# Designing a minibinder against a pentapeptide repeat protein

The target is a pentapeptide repeat protein from Oscillatoriophycideae.

Target sequence: MFSDLCKRSYDYKNSGAIGPKANLTGAYLNNANLRFADLSGANLRGAYLSGADLTGANLAAAALSGANLQRASLTGAFLRDARLVGVELQFADLRGADLTGAILEQIQNLEGADFSQVEGLSDLERSYLCGRSSRELGTWNPYTRSNTGQSLGCLPR

Starting binder sequence: MSEELLELLRGAFNGIKSKRKEGASEEYLKKMLKIIIEHDGFNLEDIDVDKILKEILEEIDKE

Here is the predicted structure of the unmutated complex.
Amino acid sequence: MFSDLCKRSYDYKNSGAIGPKANLTGAYLNNANLRFADLSGANLRGAYLSGADLTGANLAAAALSGANLQRASLTGAFLRDARLVGVELQFADLRGADLTGAILEQIQNLEGADFSQVEGLSDLERSYLCGRSSRELGTWNPYTRSNTGQSLGCLPR
Amino acid sequence: MSEELLELLRGAFNGIKSKRKEGASEEYLKKMLKIIIEHDGFNLEDIDVDKILKEILEEIDKE
């Protein structure tokens, strides 16, 4: 039984345009089911990913600059070396994501985002995120039962 | 094993295969599986994640 499970590949043919190095610039992917998708090296600049399920997705080296990831699930996502410049992360679920080498600059909004158990976040990056406004850090995420400041382990101000 | 858990594990197999290519560590993969299983509402006390990951990695290594 388990051996049969391991021999079956996830079938992307119904997804059409999804795969490594896919060009998805500005793509409309709101609420898409992208669980465990291989999007390594994909161009997702300015993509609409609000509510998308990227749980367990491989986003290594993906370009996500300017993407709207509001309410997206990135639980366990592999974001090694991903570019996340200027993203919208309101209420995104990043629990357990690997952010090693990710570029987290000019984030538009991260209120309610959950960074619990993320890996690869440097002290400098954590300080940048923990230096954001009290409103952003204190907004409650009812789905993950956290606020962003708690999820990052930020010191009280 | 429930049909819902089997579906999760089918997706996980492909995800782990692609992430191993990108250099994902076994420790990350184990943590990822635990968090995703819990996120999907399964009880980790009923699921031997170490055994599952070991079997997935063995199948991937046969290729």
């Amino acid at each position: 039984m388990f051996s049969d499970l391991c021999k079956r590949s996830y079938d992307y043919k119904n997804s059409g345009a999804i795969g490594p190095k896919a060009n998805l610039t500005g793509a409309y992917l709101n609420n898409a089911n992208l669980r465990f998708a291989d999007l390594s090296g994909a161009n997702l600049r300015g993509a609409y990913l609000s509510g998308a399920d990227l749980t367990g997705a491989n986003l290594a080296a993906a370009a996500l600059s300017g993407a709207n990831l509001q309410r997206a699930s990135l639980t366990g996502a592999f974001l090694r070396d991903a570019r996340l410049v200027g993203v919208e992360l309101q209420f995104a679920d990043l629990r357990g994501a690997d952010l090693t080498g990710a570029i987290l600059e000019q984030i538009q909004n991260l209120e309610g985002a959950d960074f619990s158990q993320v890996e690869g976040l440097s002290d400098l990056e954590r300080s940048y995120l923990c230096g954001r406004s009290s409103r952003e850090l204190g907004t409650w995420n009812p789905y993950t039962r956290s606020n962003t400041g708690q999820s990052l382990g930020c010191l009280p101000r | 094993m429930s049909e819902e858990l089997l579906e999760l594990l089918r997706g996980a197999f492909n995800g782990i295969k692609s992430k191993r290519k990108e250099g994902a560590s076994e420790e990350y993969l184990k943590k990822m599986l635990k968090i995703i299983i819990e996120h999907d509402g399964f009880n980790l006390e009923d699921i031997d994640v170490d055994k599952i990951l070991k079997e997935i990695l063995e199948e991937i290594d046969k290729e």

Every structure and effect described here comes from a computer prediction, not from a measurement.

## Along the target's loops

Q: In round 1, would you expect Tyr28Ile to loosen this binder's hold on the target?

A: Yes, the predicted hold loosens. On binder helix 2, Tyr28 hydrogen-bonds to the backbone of target Gly76 and rests against Phe78 and Asp98. Isoleucine has neither the ring nor the hydroxyl, which may be why the variant cannot be placed reliably. The starting design remains the incumbent, the best so far.

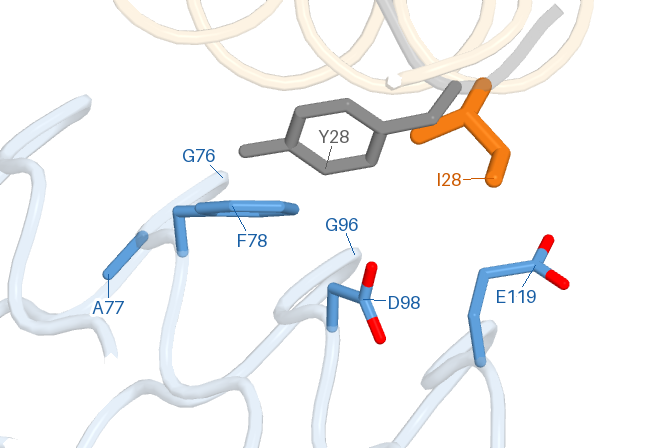
Tyr28Ile, with the old side chain gray, the new one orange, and target residues including Gly76, Phe78 and Asp98 blue. The close-ups each come from a single predicted structure, whose polar contacts are dashed; the text goes by what most predictions agree on, which may be fewer bonds.

Q: In round 2, would the Leu6Glu + Lys19Asp + Ile52Ala variant bind more weakly than the incumbent, or more strongly?

A: More weakly, by prediction, and its position is uncertain. In the incumbent, Leu6 grazes target Leu5, Ile52 meets target Phe2, and Lys19 hydrogen-bonds to the target backbone at Gly56 and Gly76 while lying against Asn58 and Phe78. Aspartate would probably suit those backbone oxygens poorly, but no single substitution can be blamed.

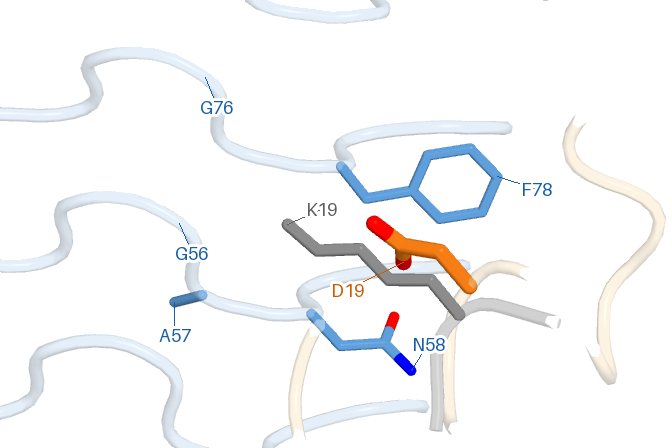
Lys19Asp, laid onto the earlier design's pose, near target Gly56, Asn58, Gly76 and Phe78.

Q: Can you tell whether binding gets worse or better with Ile35Gln in round 3?

A: Worse, according to the prediction. Ile35, on binder helix 2, lies against target Arg95 and Gln117. Polar glutamine may fit less well against the carbon stems of those side chains, and no dependable arrangement emerges for it.

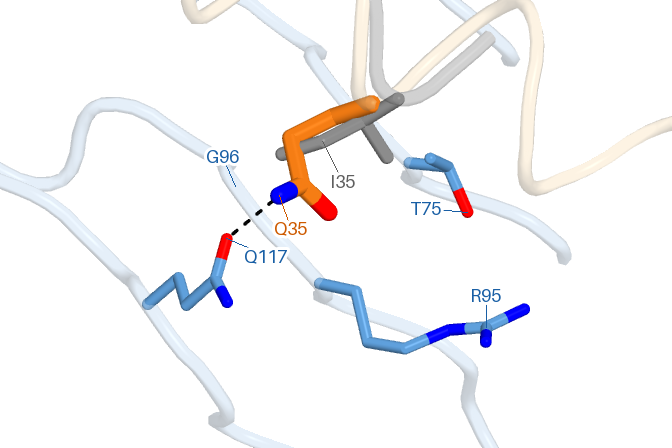
Ile35Gln beside target Thr75, Arg95, Gly96 and Gln117.

Q: Would Lys31Asn, in round 4, be considered an affinity-maturing substitution?

A: No, it erodes predicted affinity. From helix 2, binder Lys31 forms a salt bridge with target Glu119 and a hydrogen bond to the backbone of Gln117. Asparagine is short and neutral, so it probably cannot stand in, and the complex becomes uncertain.

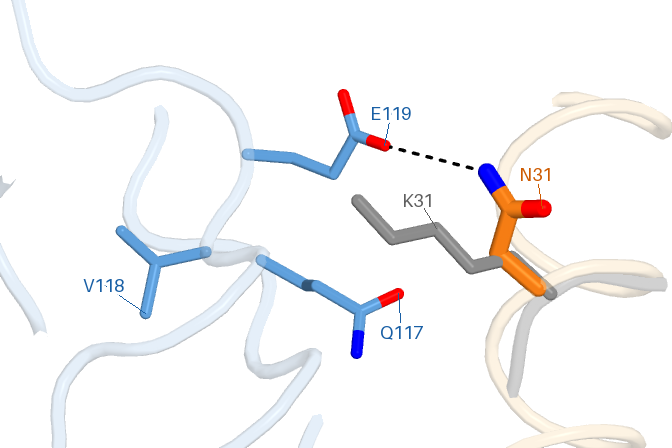
Lys31Asn beside target Gln117, Val118 and Glu119.

Q: Is binding gained or reduced with Lys31Gln in round 5?

A: Predicted binding is reduced, again with no trustworthy placement. Glutamine reaches farther than asparagine but still offers target Glu119 no charge. Together, the two rounds suggest that a polar group alone is not enough here.

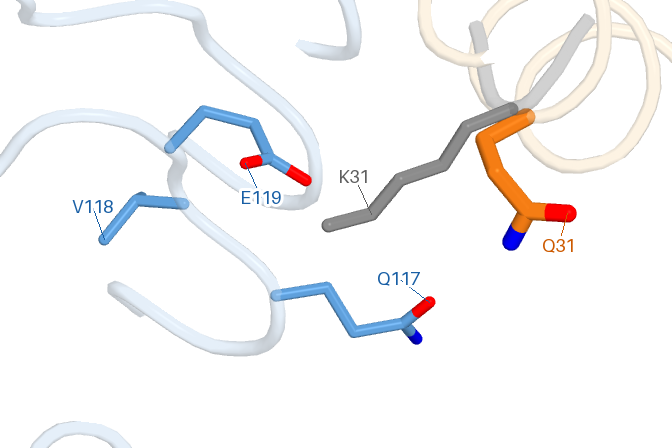
Lys31Gln beside target Gln117, Val118 and Glu119.

## Facing target Phe36 and Phe78

Q: In round 6, would you expect Gly11Glu to loosen the binder's hold?

A: No, the modelled hold tightens greatly, and this variant becomes the incumbent. Gly11, on binder helix 1, only brushes target Phe36. Glutamate lies against that ring and forms salt bridges with target Lys13 and Arg35, so matching this positive patch probably explains the gain. Elsewhere, binder Leu8 reaches Phe36 and binder Tyr28 settles against target Gly76, while binder Lys19 loses its hydrogen bond to Gly76.

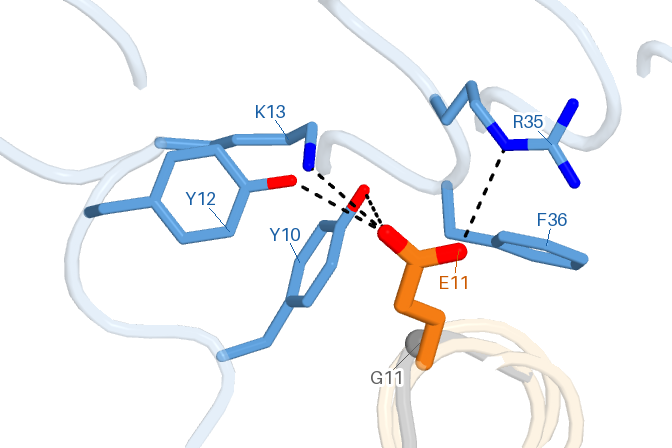
Gly11Glu near target Lys13, Arg35 and Phe36.

Q: In round 7, would the Tyr28Arg variant bind more weakly than the incumbent, or more strongly?

A: Far more weakly, by prediction. The substitution removes the tyrosine that touches target Gly76, Phe78 and Asp98. A flexible arginine may replace that ring poorly in this design, though the structure is too uncertain to show what it does instead.

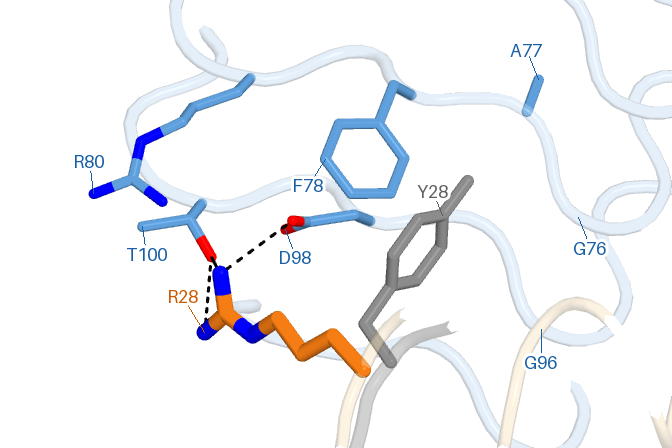
Tyr28Arg near target Gly76, Phe78, Arg80 and Asp98.

Q: Can you tell whether binding gets worse or better with Lys19Ile in round 8?

A: Better, as computed, so Ile19 joins Glu11 in the incumbent. This helix 1 position gives up its hydrogen bond to the backbone of target Gly56 but stays against Asn58 and Phe78. Isoleucine plausibly covers that surface without the cost of partly burying a charge. Binder Tyr28 also shifts its packing from target Gly76 to Glu119.

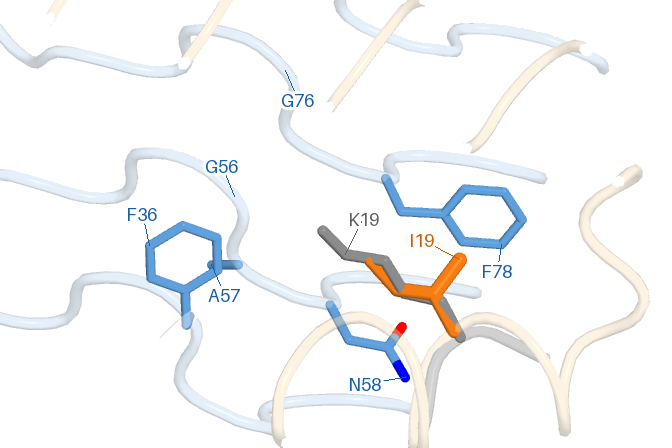
Lys19Ile near target Gly56, Asn58 and Phe78.

## Binder helix 1 and the surrounding contacts

Q: Would Glu22Arg, in round 9, count as an affinity-maturing substitution?

A: No, computed affinity falls. Glu22, at the end of binder helix 1, touches target Ala60 and Phe78. Arginine keeps both contacts and adds a hydrogen bond to target Ser40, so the contacts do not explain the loss.

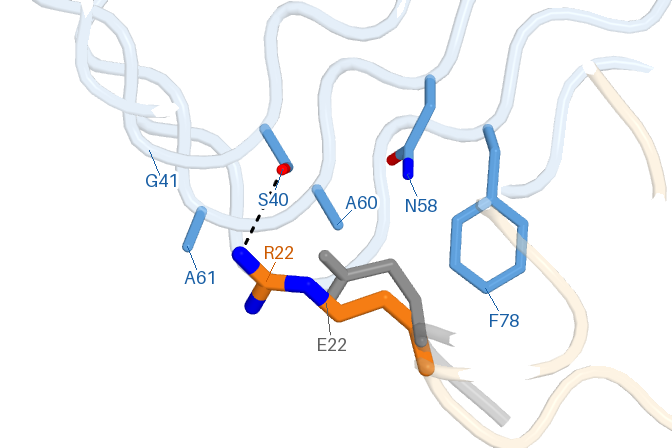
Glu22Arg near target Ser40, Ala60 and Phe78.

Q: Is binding gained or reduced with Glu22Leu in round 10?

A: Reduced, in the prediction. Leucine retains target Phe78 but loses Ala60, and binder Ser18 loses a backbone hydrogen bond with target Asn58. The branched side chain may disturb how this part of the helix sits.

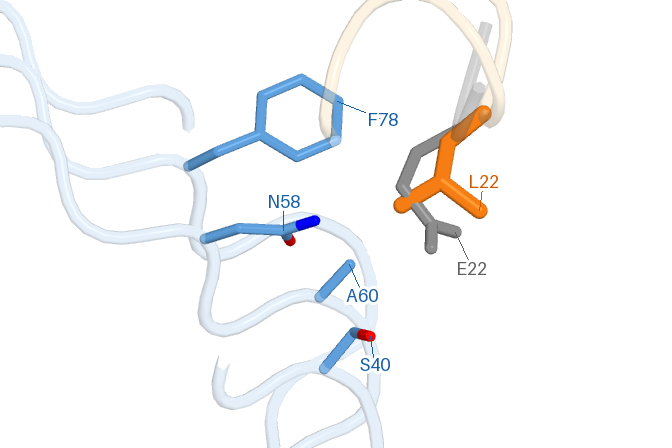
Glu22Leu near target Ser40, Asn58, Ala60 and Phe78.

Q: In round 11, would you expect Ala12Val to loosen the binder's hold?

A: Yes, it is predicted to loosen. Ala12, on binder helix 1, sits against target Phe36, and valine does too, so the contacts give no clear cause. The space may be tight, or valine's lower preference for helices may matter.

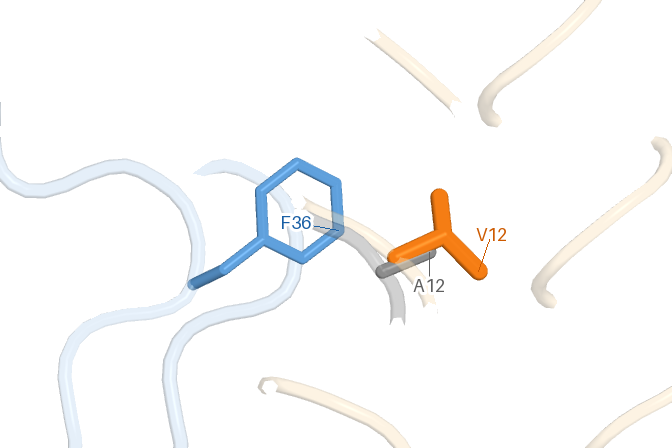
Ala12Val beside target Phe36.

Q: In round 12, would Lys31His + Asp40Ser + Glu59Met bind more weakly than the incumbent, or more strongly?

A: More weakly, as modelled. Binder His31 keeps the hydrogen bond to target Gln117 but loses the salt bridge with Glu119. Binder Ser40, on helix 2, hardly reaches target Arg35, with which aspartate forms a salt bridge. On helix 3, Met59 gives up glutamate's contacts with target Phe2, Ser3 and Cys6, although binder Ile36 gains one with target Thr75. The lost salt bridges are plausible causes, but this round cannot separate the substitutions.

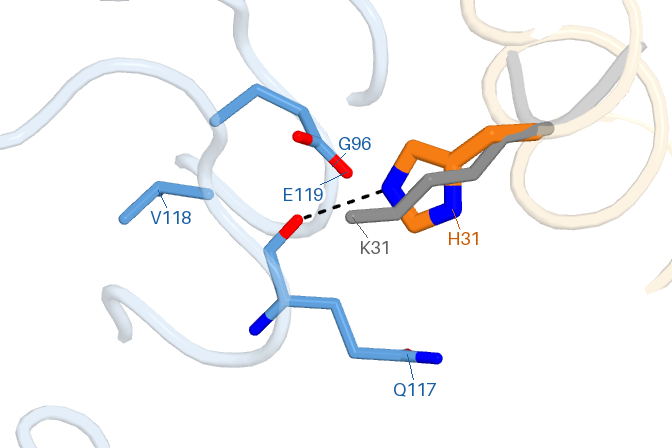
Lys31His near target Gly96, Gln117 and Glu119.

Q: Can you tell whether binding gets worse or better with Glu22Ser in round 13?

A: Better, by prediction, and Ser22 is carried forward. Serine lets go of target Ala60, stays against Phe78 and adds a hydrogen bond to Asn58. Binder Tyr28 also gains one to the backbone of target Gly96. Since serine outperforms glutamate, arginine and leucine, the position seems to suit a small polar group that can pair with Asn58.

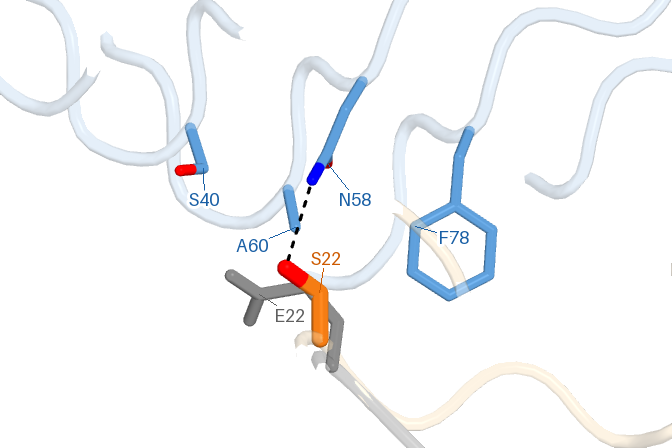
Glu22Ser near target Ser40, Asn58, Ala60 and Phe78.

## Across binder helices 1 and 2

Q: Would Ile35Val, in round 14, be considered an affinity-maturing substitution?

A: No, predicted affinity stays about flat, and the incumbent stands. Valine trades isoleucine's contact with target Gln117 for contacts with Arg95 and Gly96. Set beside the glutamine result, this suggests that nonpolar character matters more here than exact size.

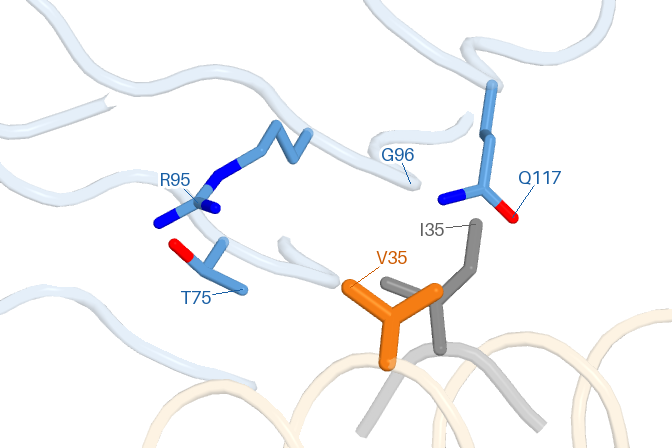
Ile35Val near target Arg95, Gly96 and Gln117.

Q: Is binding gained or reduced with Ile35Val + Ile36Val + Asp40Phe in round 15?

A: Neither; computed binding is roughly unchanged, and none of these helix 2 substitutions is kept. Binder Val35 again meets target Arg95 and Gly96, and Val36 preserves isoleucine's contacts with target Phe36 and Thr55. Binder Phe40 loses the salt bridge to target Arg35 but lies against Arg35 and Thr55. That packing may compensate, though the individual effects could also be cancelling out.

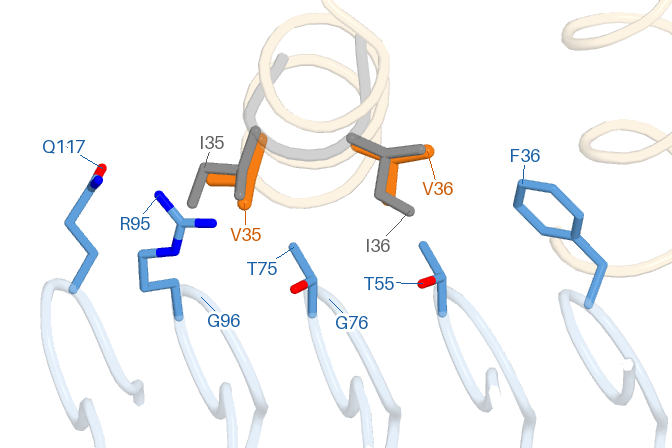
Ile35Val + Ile36Val near target Phe36, Thr55, Arg95 and Gly96.

Q: In round 16, would you expect Ala12Pro to loosen the binder's hold?

A: Yes, the predicted hold loosens sharply. Proline still touches target Phe36, but binder Leu8 no longer does. Proline lacks the backbone amide hydrogen needed within a helix, so it probably distorts helix 1.

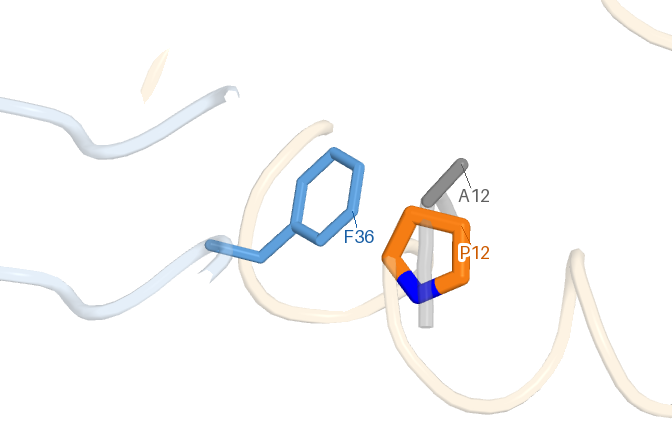
Ala12Pro beside target Phe36.

Q: In round 17, would Tyr28Arg + Ile35Val + Ile36Val bind more weakly than the incumbent, or more strongly?

A: More strongly, as modelled, and all three enter the incumbent. Binder Arg28 keeps tyrosine's hydrogen bonds to the target backbone at Gly76 and Gly96, loses the one at Ala77, and still rests on Phe78 and Asp98. Its contact with target Glu119 becomes a salt bridge. Binder Val35 touches target Gly96 instead of Gln117, while Val36 stays against target Phe36 and Thr55.

Tyr28Arg alone is predicted to be very harmful in round 7, so context evidently matters. The smaller valines may let arginine settle, or Ile19 and Ser22, acquired in between, may help. No single substitution can take the credit.

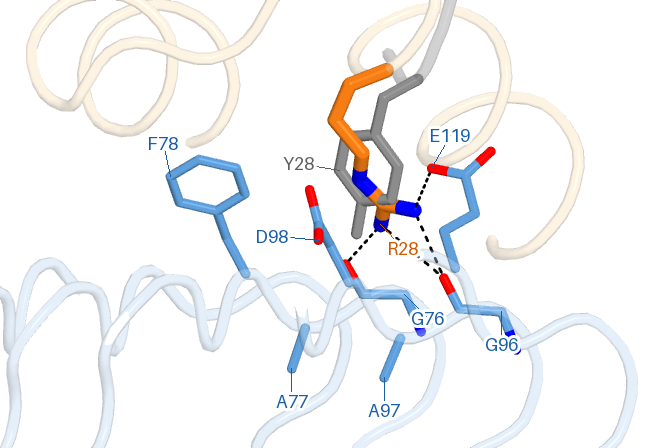
Tyr28Arg near target Gly76, Phe78, Gly96, Asp98 and Glu119.

Q: Can you tell whether binding gets worse or better with Ile16Val in round 18?

A: Neither, by prediction, so the incumbent keeps Ile16. Neither side chain at this helix 1 position makes a lasting contact with the target, which probably explains why trimming it matters so little.

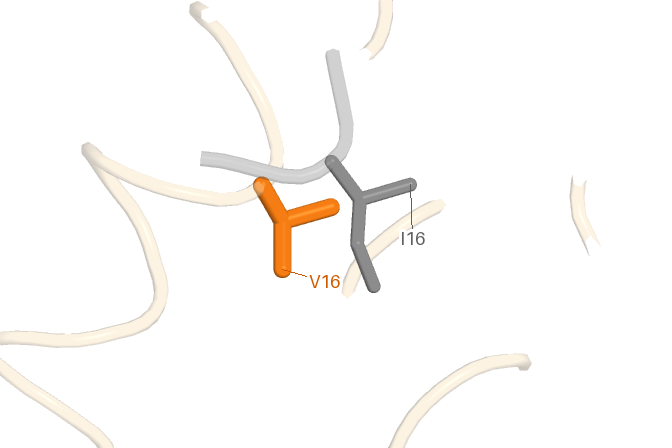
Ile16Val, with no target residue close enough to be drawn.

## What this target wants from a binder

The best design overall comes from round 17 and carries Gly11Glu + Lys19Ile + Glu22Ser + Tyr28Arg + Ile35Val + Ile36Val. It is predicted to bind far better than the starting design, and its interface is modelled with confidence.

Final binder sequence: MSEELLELLREAFNGIKSIRKSGASEERLKKMLKVVIEHDGFNLEDIDVDKILKEILEEIDKE

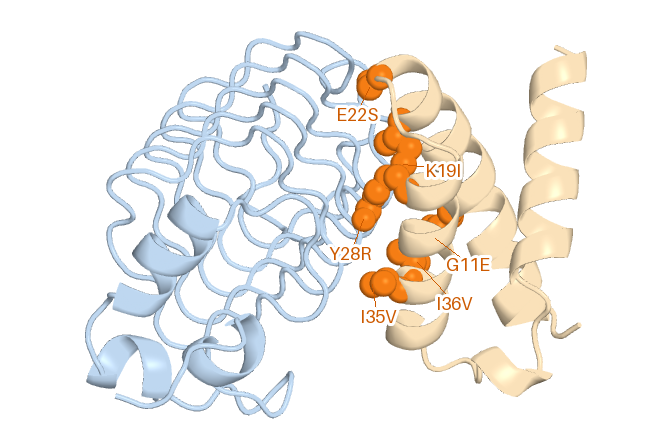
The whole final complex, with the target pale blue, the binder pale orange and the side chains that differ from the start as orange spheres.

On binder helix 1, the predictions favor glutamate at position 11 to pair with target Lys13 and Arg35, with Leu8 and a small, helix-friendly Ala12 against target Phe36. Around target Asn58 and Phe78, they favor a nonpolar Ile19 flanked by the small hydrogen-bonding residues Ser18 and Ser22.

On helix 2, they favor a position 28 side chain that both covers target Phe78 and hydrogen-bonds to the nearby backbone: tyrosine, or arginine in the final design's setting with Val35 and Val36. Position 31 does best as lysine, opposite target Glu119, and positions 35 and 36 suit branched nonpolar residues. Binder Asp40 pairs with target Arg35, although phenylalanine is tolerated there in one combination.

The predictions argue against valine and especially proline at binder position 12, arginine or leucine at 22, isoleucine at 28, neutral amides at 31 and glutamine at 35. They also caution against assuming that Arg28 will help in a different sequence context.